A binder for this tail assembly chaperone, a protein from a viral metagenome, faces a chemically mixed site. Helices present leucine, methionine and phenylalanine among polar side chains, while neighbouring loops and strands expose backbone groups. Covering such a surface means burying nonpolar atoms without leaving polar ones unpartnered.

The target sequence is: MEGKNRPHPEKLGTEMVRPEVGVELGGKVRRLRMDLNAMCCFQEVTGKNLFDSEVASSISRGMTPADLRALLWACLVHEDKKLTIEQVGGWIGSDNMLEVAQGLSGAFANSMPPPEDTDPKG

The starting binder is a nanobody: QVQLQESGGGLVQAGGSLRLSCAASGRQSSEDATGWYRQAPGKERELVATIADGIFKLYADSVRGRFTIARDNAKNTVYLQMNSLNPEDTAVYYCNAGSSQRRSPTRDSYWGQGTQVTVSS

Both chains are numbered sequentially, without an antibody scheme. All structures here are predictions, and every effect on binding is computed from them rather than measured.

At the outset, binder residues 55 to 59 in CDR2 lie against a patch that includes target I59, M63 and F108. Binder A33 in CDR1 meets target L98 and Q102, and R107 in CDR3 pairs with target E24 and E99. Each step modifies the incumbent, the best design so far.

With K57T, predicted binding improves. The lysine rests against target R61, whereas threonine lies against G62 and hydrogen-bonds to the backbone of S60, keeping the main-chain bond to target M63. A short hydroxyl side chain seems well suited to this exposed backbone, and the variant becomes the incumbent.

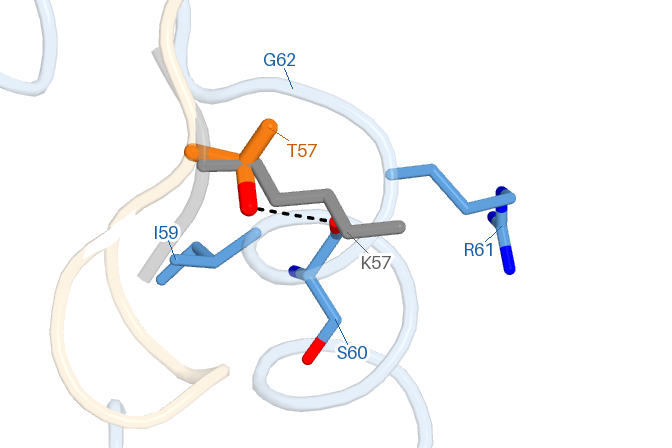
K57T is shown with the old side chain in gray, the new in orange, and target I59, S60, R61 and G62 in blue. Here and below, any dashes link polar atoms that lie close in one sampled model; some don't hold up in repeat predictions, and the text doesn't count them.

T57P+R107I is expected to impair binding severely. The variant cannot be placed reliably on the target and is dropped. Proline removes the hydroxyl and backbone NH at position 57, while isoleucine cannot form the salt bridges of R107. Either substitution could be responsible.

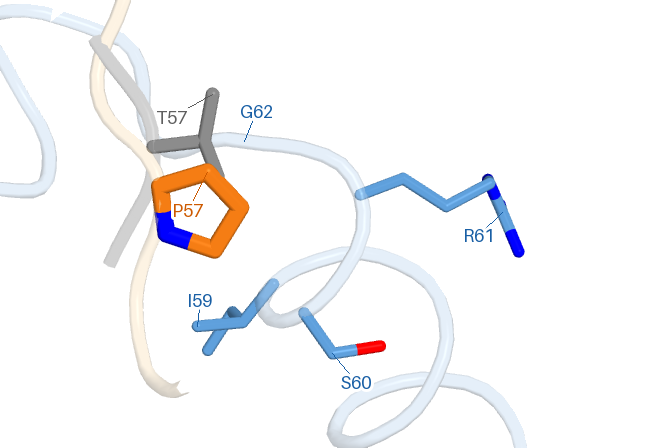
T57P is shown beside target I59, S60, R61 and G62.

For D32H+A33M, the computed verdict is a large loss, again with no dependable binding geometry. In the incumbent, which stays, D32 only grazes target Q102, but A33 fits against target L98, A101 and Q102. Methionine may be too long for that space, although the histidine's effect cannot be separated.

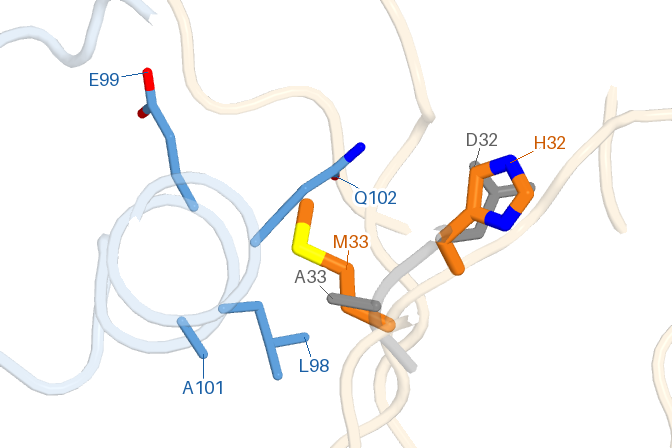
D32H+A33M is shown with target L98, E99, A101 and Q102.

If I55F+S99V were made, binding would be expected to improve greatly. Isoleucine 55 contacts target F108, while phenylalanine also reaches A56 and I59, suggesting that the ring fills this nonpolar patch better. Binder position 99 remains at the margin of target Q102. Nearby, binder Q101 gains a hydrogen bond to the backbone of target G22, and R102 meets target P19 and G106. Both substitutions are kept and share the credit.

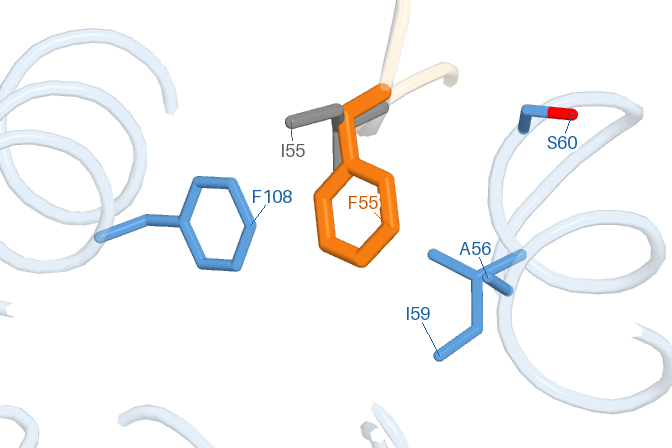
I55F is shown with target A56, I59, S60 and F108.

D53P+Q101I is predicted to weaken binding sharply. Proline gains a backbone hydrogen bond to target S105, but isoleucine gives up the glutamine's bond to target G22 and leans on target Q102. Binder R102 also loses contact with target G106 and A109. The loss of a polar anchor may unsettle CDR3, though proline could contribute, and neither is retained.

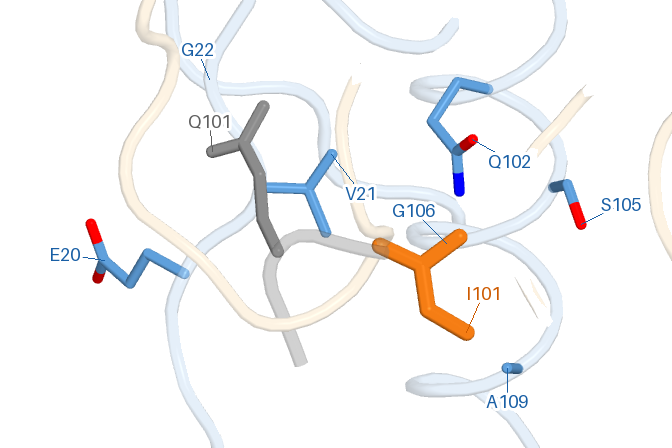
Q101I is shown amid target residues including V21, G22, Q102 and S105.

The computed verdict on S104G+R107G is a gain. Serine 104 has no stable partner, whereas glycine pairs its backbone with those of target E20 and G22. Position 107 surrenders its salt bridges, and CDR1 loses hydrogen bonds to target Q102, but binder F55 now reaches target M34 and L71. Glycine's flexibility plausibly lets CDR3 settle along the target strand. The pair is carried forward.

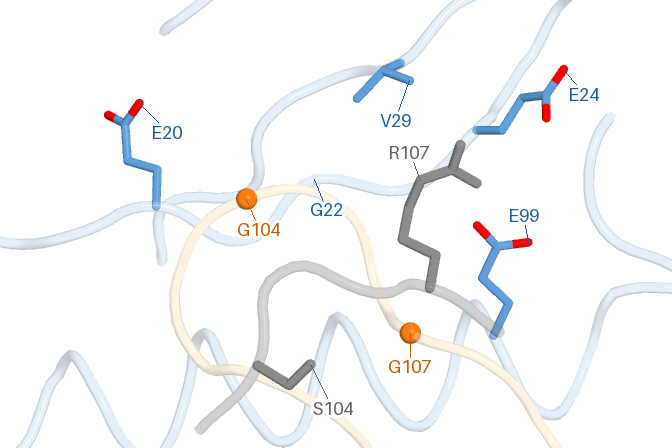
S104G+R107G is shown with target E20, G22, E24, V29 and E99.

Adding D32G+A33V+P105I improves predicted binding further. Position 32 has no lasting contact before or after. Valine 33 adds target L98 to the alanine's contacts with A101 and Q102, and isoleucine 105 reaches target V29, where proline only skirts G22. Binder T106 and D108 gain hydrogen bonds to target E99 and Q102 respectively, while G104 loses its bond to target E20. Fuller nonpolar packing may explain the result, and all three join the incumbent.

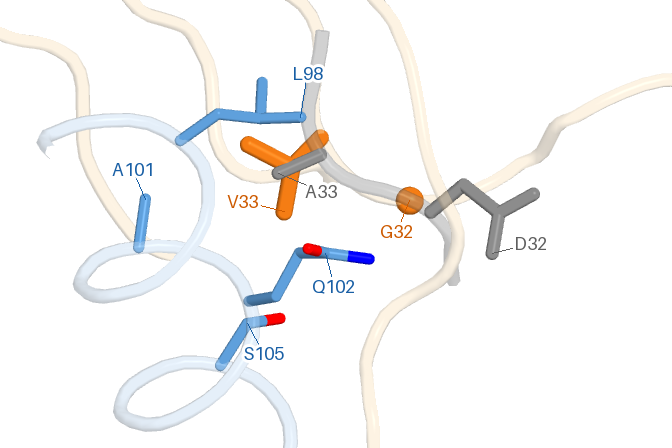
D32G+A33V is shown with target L98, A101, Q102 and S105.

L58R+S100Y is expected to damage binding badly, and no credible complex emerges. Binder L58 normally nestles among target M63, L68 and M97, an unpromising place for a charge. Binder S100 hydrogen-bonds to target S105 and G106, where tyrosine may not fit. Either mismatch could suffice, and the incumbent stands.

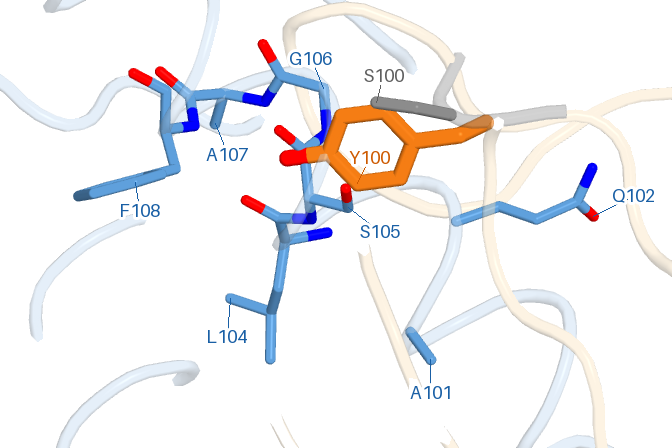
S100Y is overlaid on the earlier design's pose, near target Q102, S105 and G106.

For G35L, the predicted verdict is neutral. Glycine scarcely reaches target L98, while leucine contacts both M97 and L98. A hydrogen bond to target S94 is lost from binder L47, and one is gained from Y37. The contacts do not explain why the extra packing brings no benefit. Glycine stays.

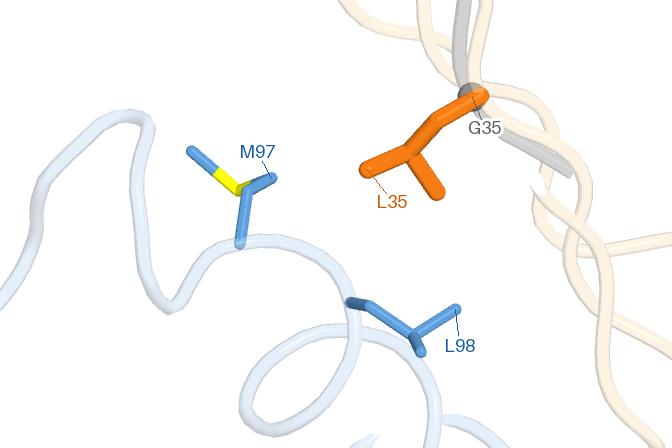
G35L is shown beside target M97 and L98.

If R103G were made, binding would be expected to change little. The arginine's contact with target P19 gives way to a glancing approach to E20 and V21, while binder R102 gains a hydrogen bond to target N110. These changes may offset each other, and the incumbent is retained.

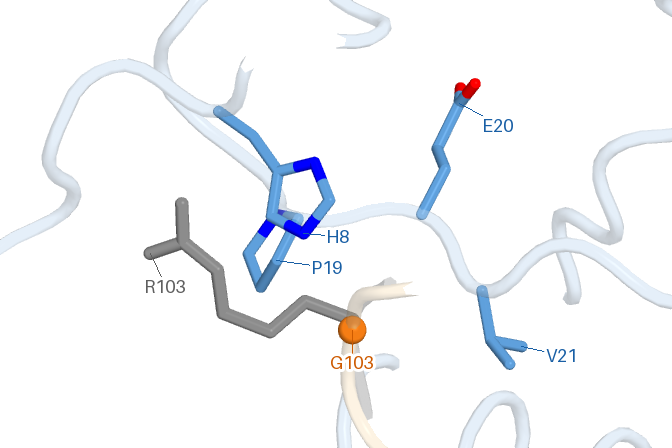
R103G is shown with target H8, P19, E20 and V21.

G104S, a return to the starting residue, is predicted to impair binding. The backbone bond to target G22 survives, and binder I105 even gains contact with that residue, so the contacts offer no clear cause. Glycine may adopt the required loop conformation more easily, and it is kept.

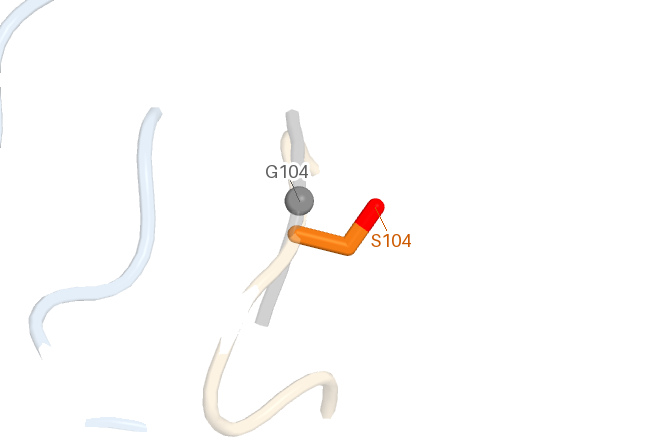
G104S is shown with no target residue close enough to be drawn.

The computed verdict on G35P+T50Y+F56Y is a heavy loss. Proline presses on target L98 and tyrosine 50 on M97 and A101, residues their predecessors only brush. Tyrosine 56 keeps target I59 and M63 but trades A101 and L104 for L68. The whole binder shifts, separating F55 from target L104 and L58 from target M97. Added bulk or a buried hydroxyl may displace CDR2, but no single substitution can be blamed. All are discarded.

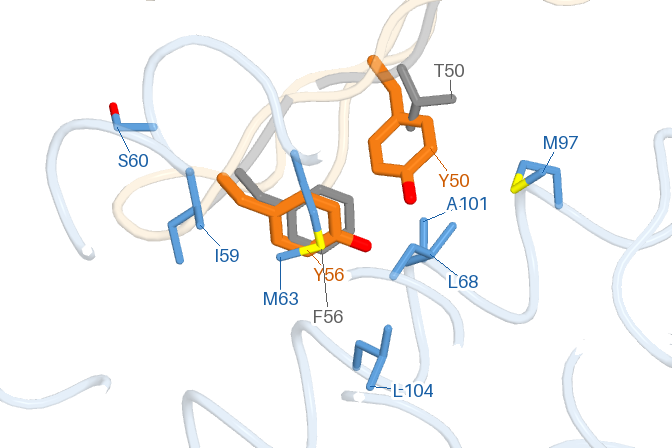
T50Y+F56Y is shown amid target residues including I59, M63, L68, M97 and A101.

With F56M, modelled binding is compromised. Methionine retains target I59, A101 and L104 but misses M63, and neighbouring binder F55 loses target I59 and L71. The rigid ring appears both to fill its own space and to brace its neighbour, so F56 remains.

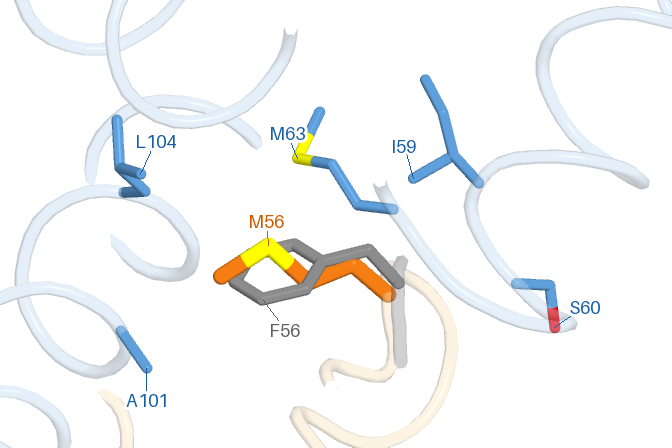
F56M is shown with target I59, S60, M63, A101 and L104.

F55L+A97P is predicted to impair binding greatly. Phenylalanine 55 spans target M34, I59, L71, L104, S105 and F108, of which leucine keeps only F108. Proline loses the alanine's faint contact with target L98, and binder V99 loses its backbone bond to target Q102. The uncovered patch is a likely cause, although proline may also distort the base of CDR3. The incumbent is unchanged.

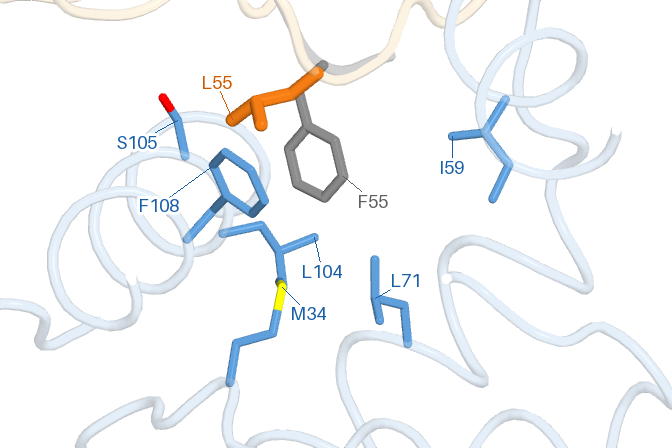
F55L is shown with target M34, I59, L71, L104, S105 and F108.

For G107I, the computed verdict is a large loss. Packing against target Q102 replaces the glycine's backbone hydrogen bond to it. Further along the loop, binder G104 loses its bond to target G22 and R102 parts from target N110. A branched side chain here seems incompatible with the loop's bound shape, and it is rejected.

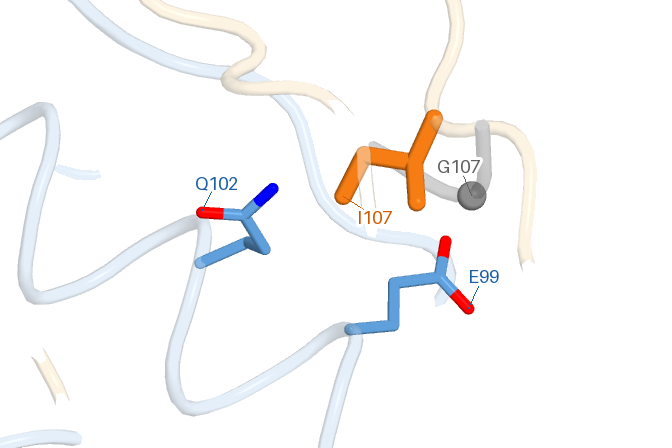
G107I is shown beside target E99 and Q102.

The best design carries D32G+A33V+I55F+K57T+S99V+S104G+P105I+R107G. Its interface is modelled with confidence, and its predicted binding is far better than that of the starting nanobody.

Its sequence is: QVQLQESGGGLVQAGGSLRLSCAASGRQSSEGVTGWYRQAPGKERELVATIADGFFTLYADSVRGRFTIARDNAKNTVYLQMNSLNPEDTAVYYCNAGVSQRRGITGDSYWGQGTQVTVSS

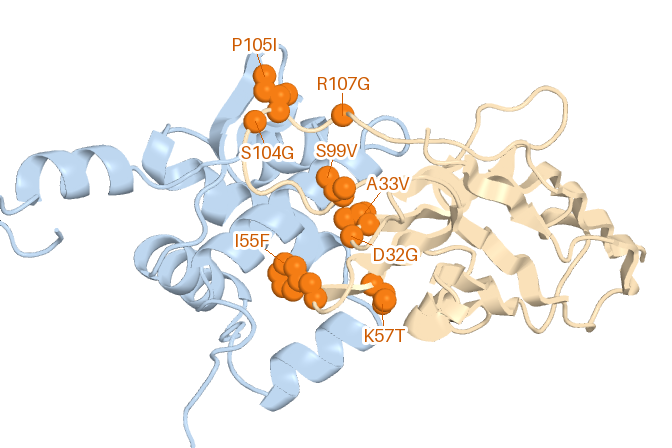
The final complex is shown with the target in pale blue, the binder in pale orange, and side chains that differ from the start as orange spheres.

The predictions favor a binder with a nonpolar core in CDR2. Phenylalanines at 55 and 56 and leucine at 58 together cover target I59, M63, L68, L104 and F108, while threonine at 57 hydrogen-bonds to the adjacent target backbone. Modest nonpolar side chains, such as valine at binder 33 and isoleucine at 105, extend the packing to target L98 and V29. In CDR3, the favored arrangement has serine at 100, glutamine at 101 and glycines at 104 and 107, in a loop that hydrogen-bonds to target G22, Q102 and S105.

The predictions disfavor methionine at binder 56, serine at 104 and isoleucine at 107. Less certainly, because these come in combinations, they argue against a smaller side chain at 55, a charge at 58, isoleucine at 101, much more bulk at 33, 50 or 100, and new prolines in the binding loops. Extra contact alone, as at binder 35, need not improve predicted binding.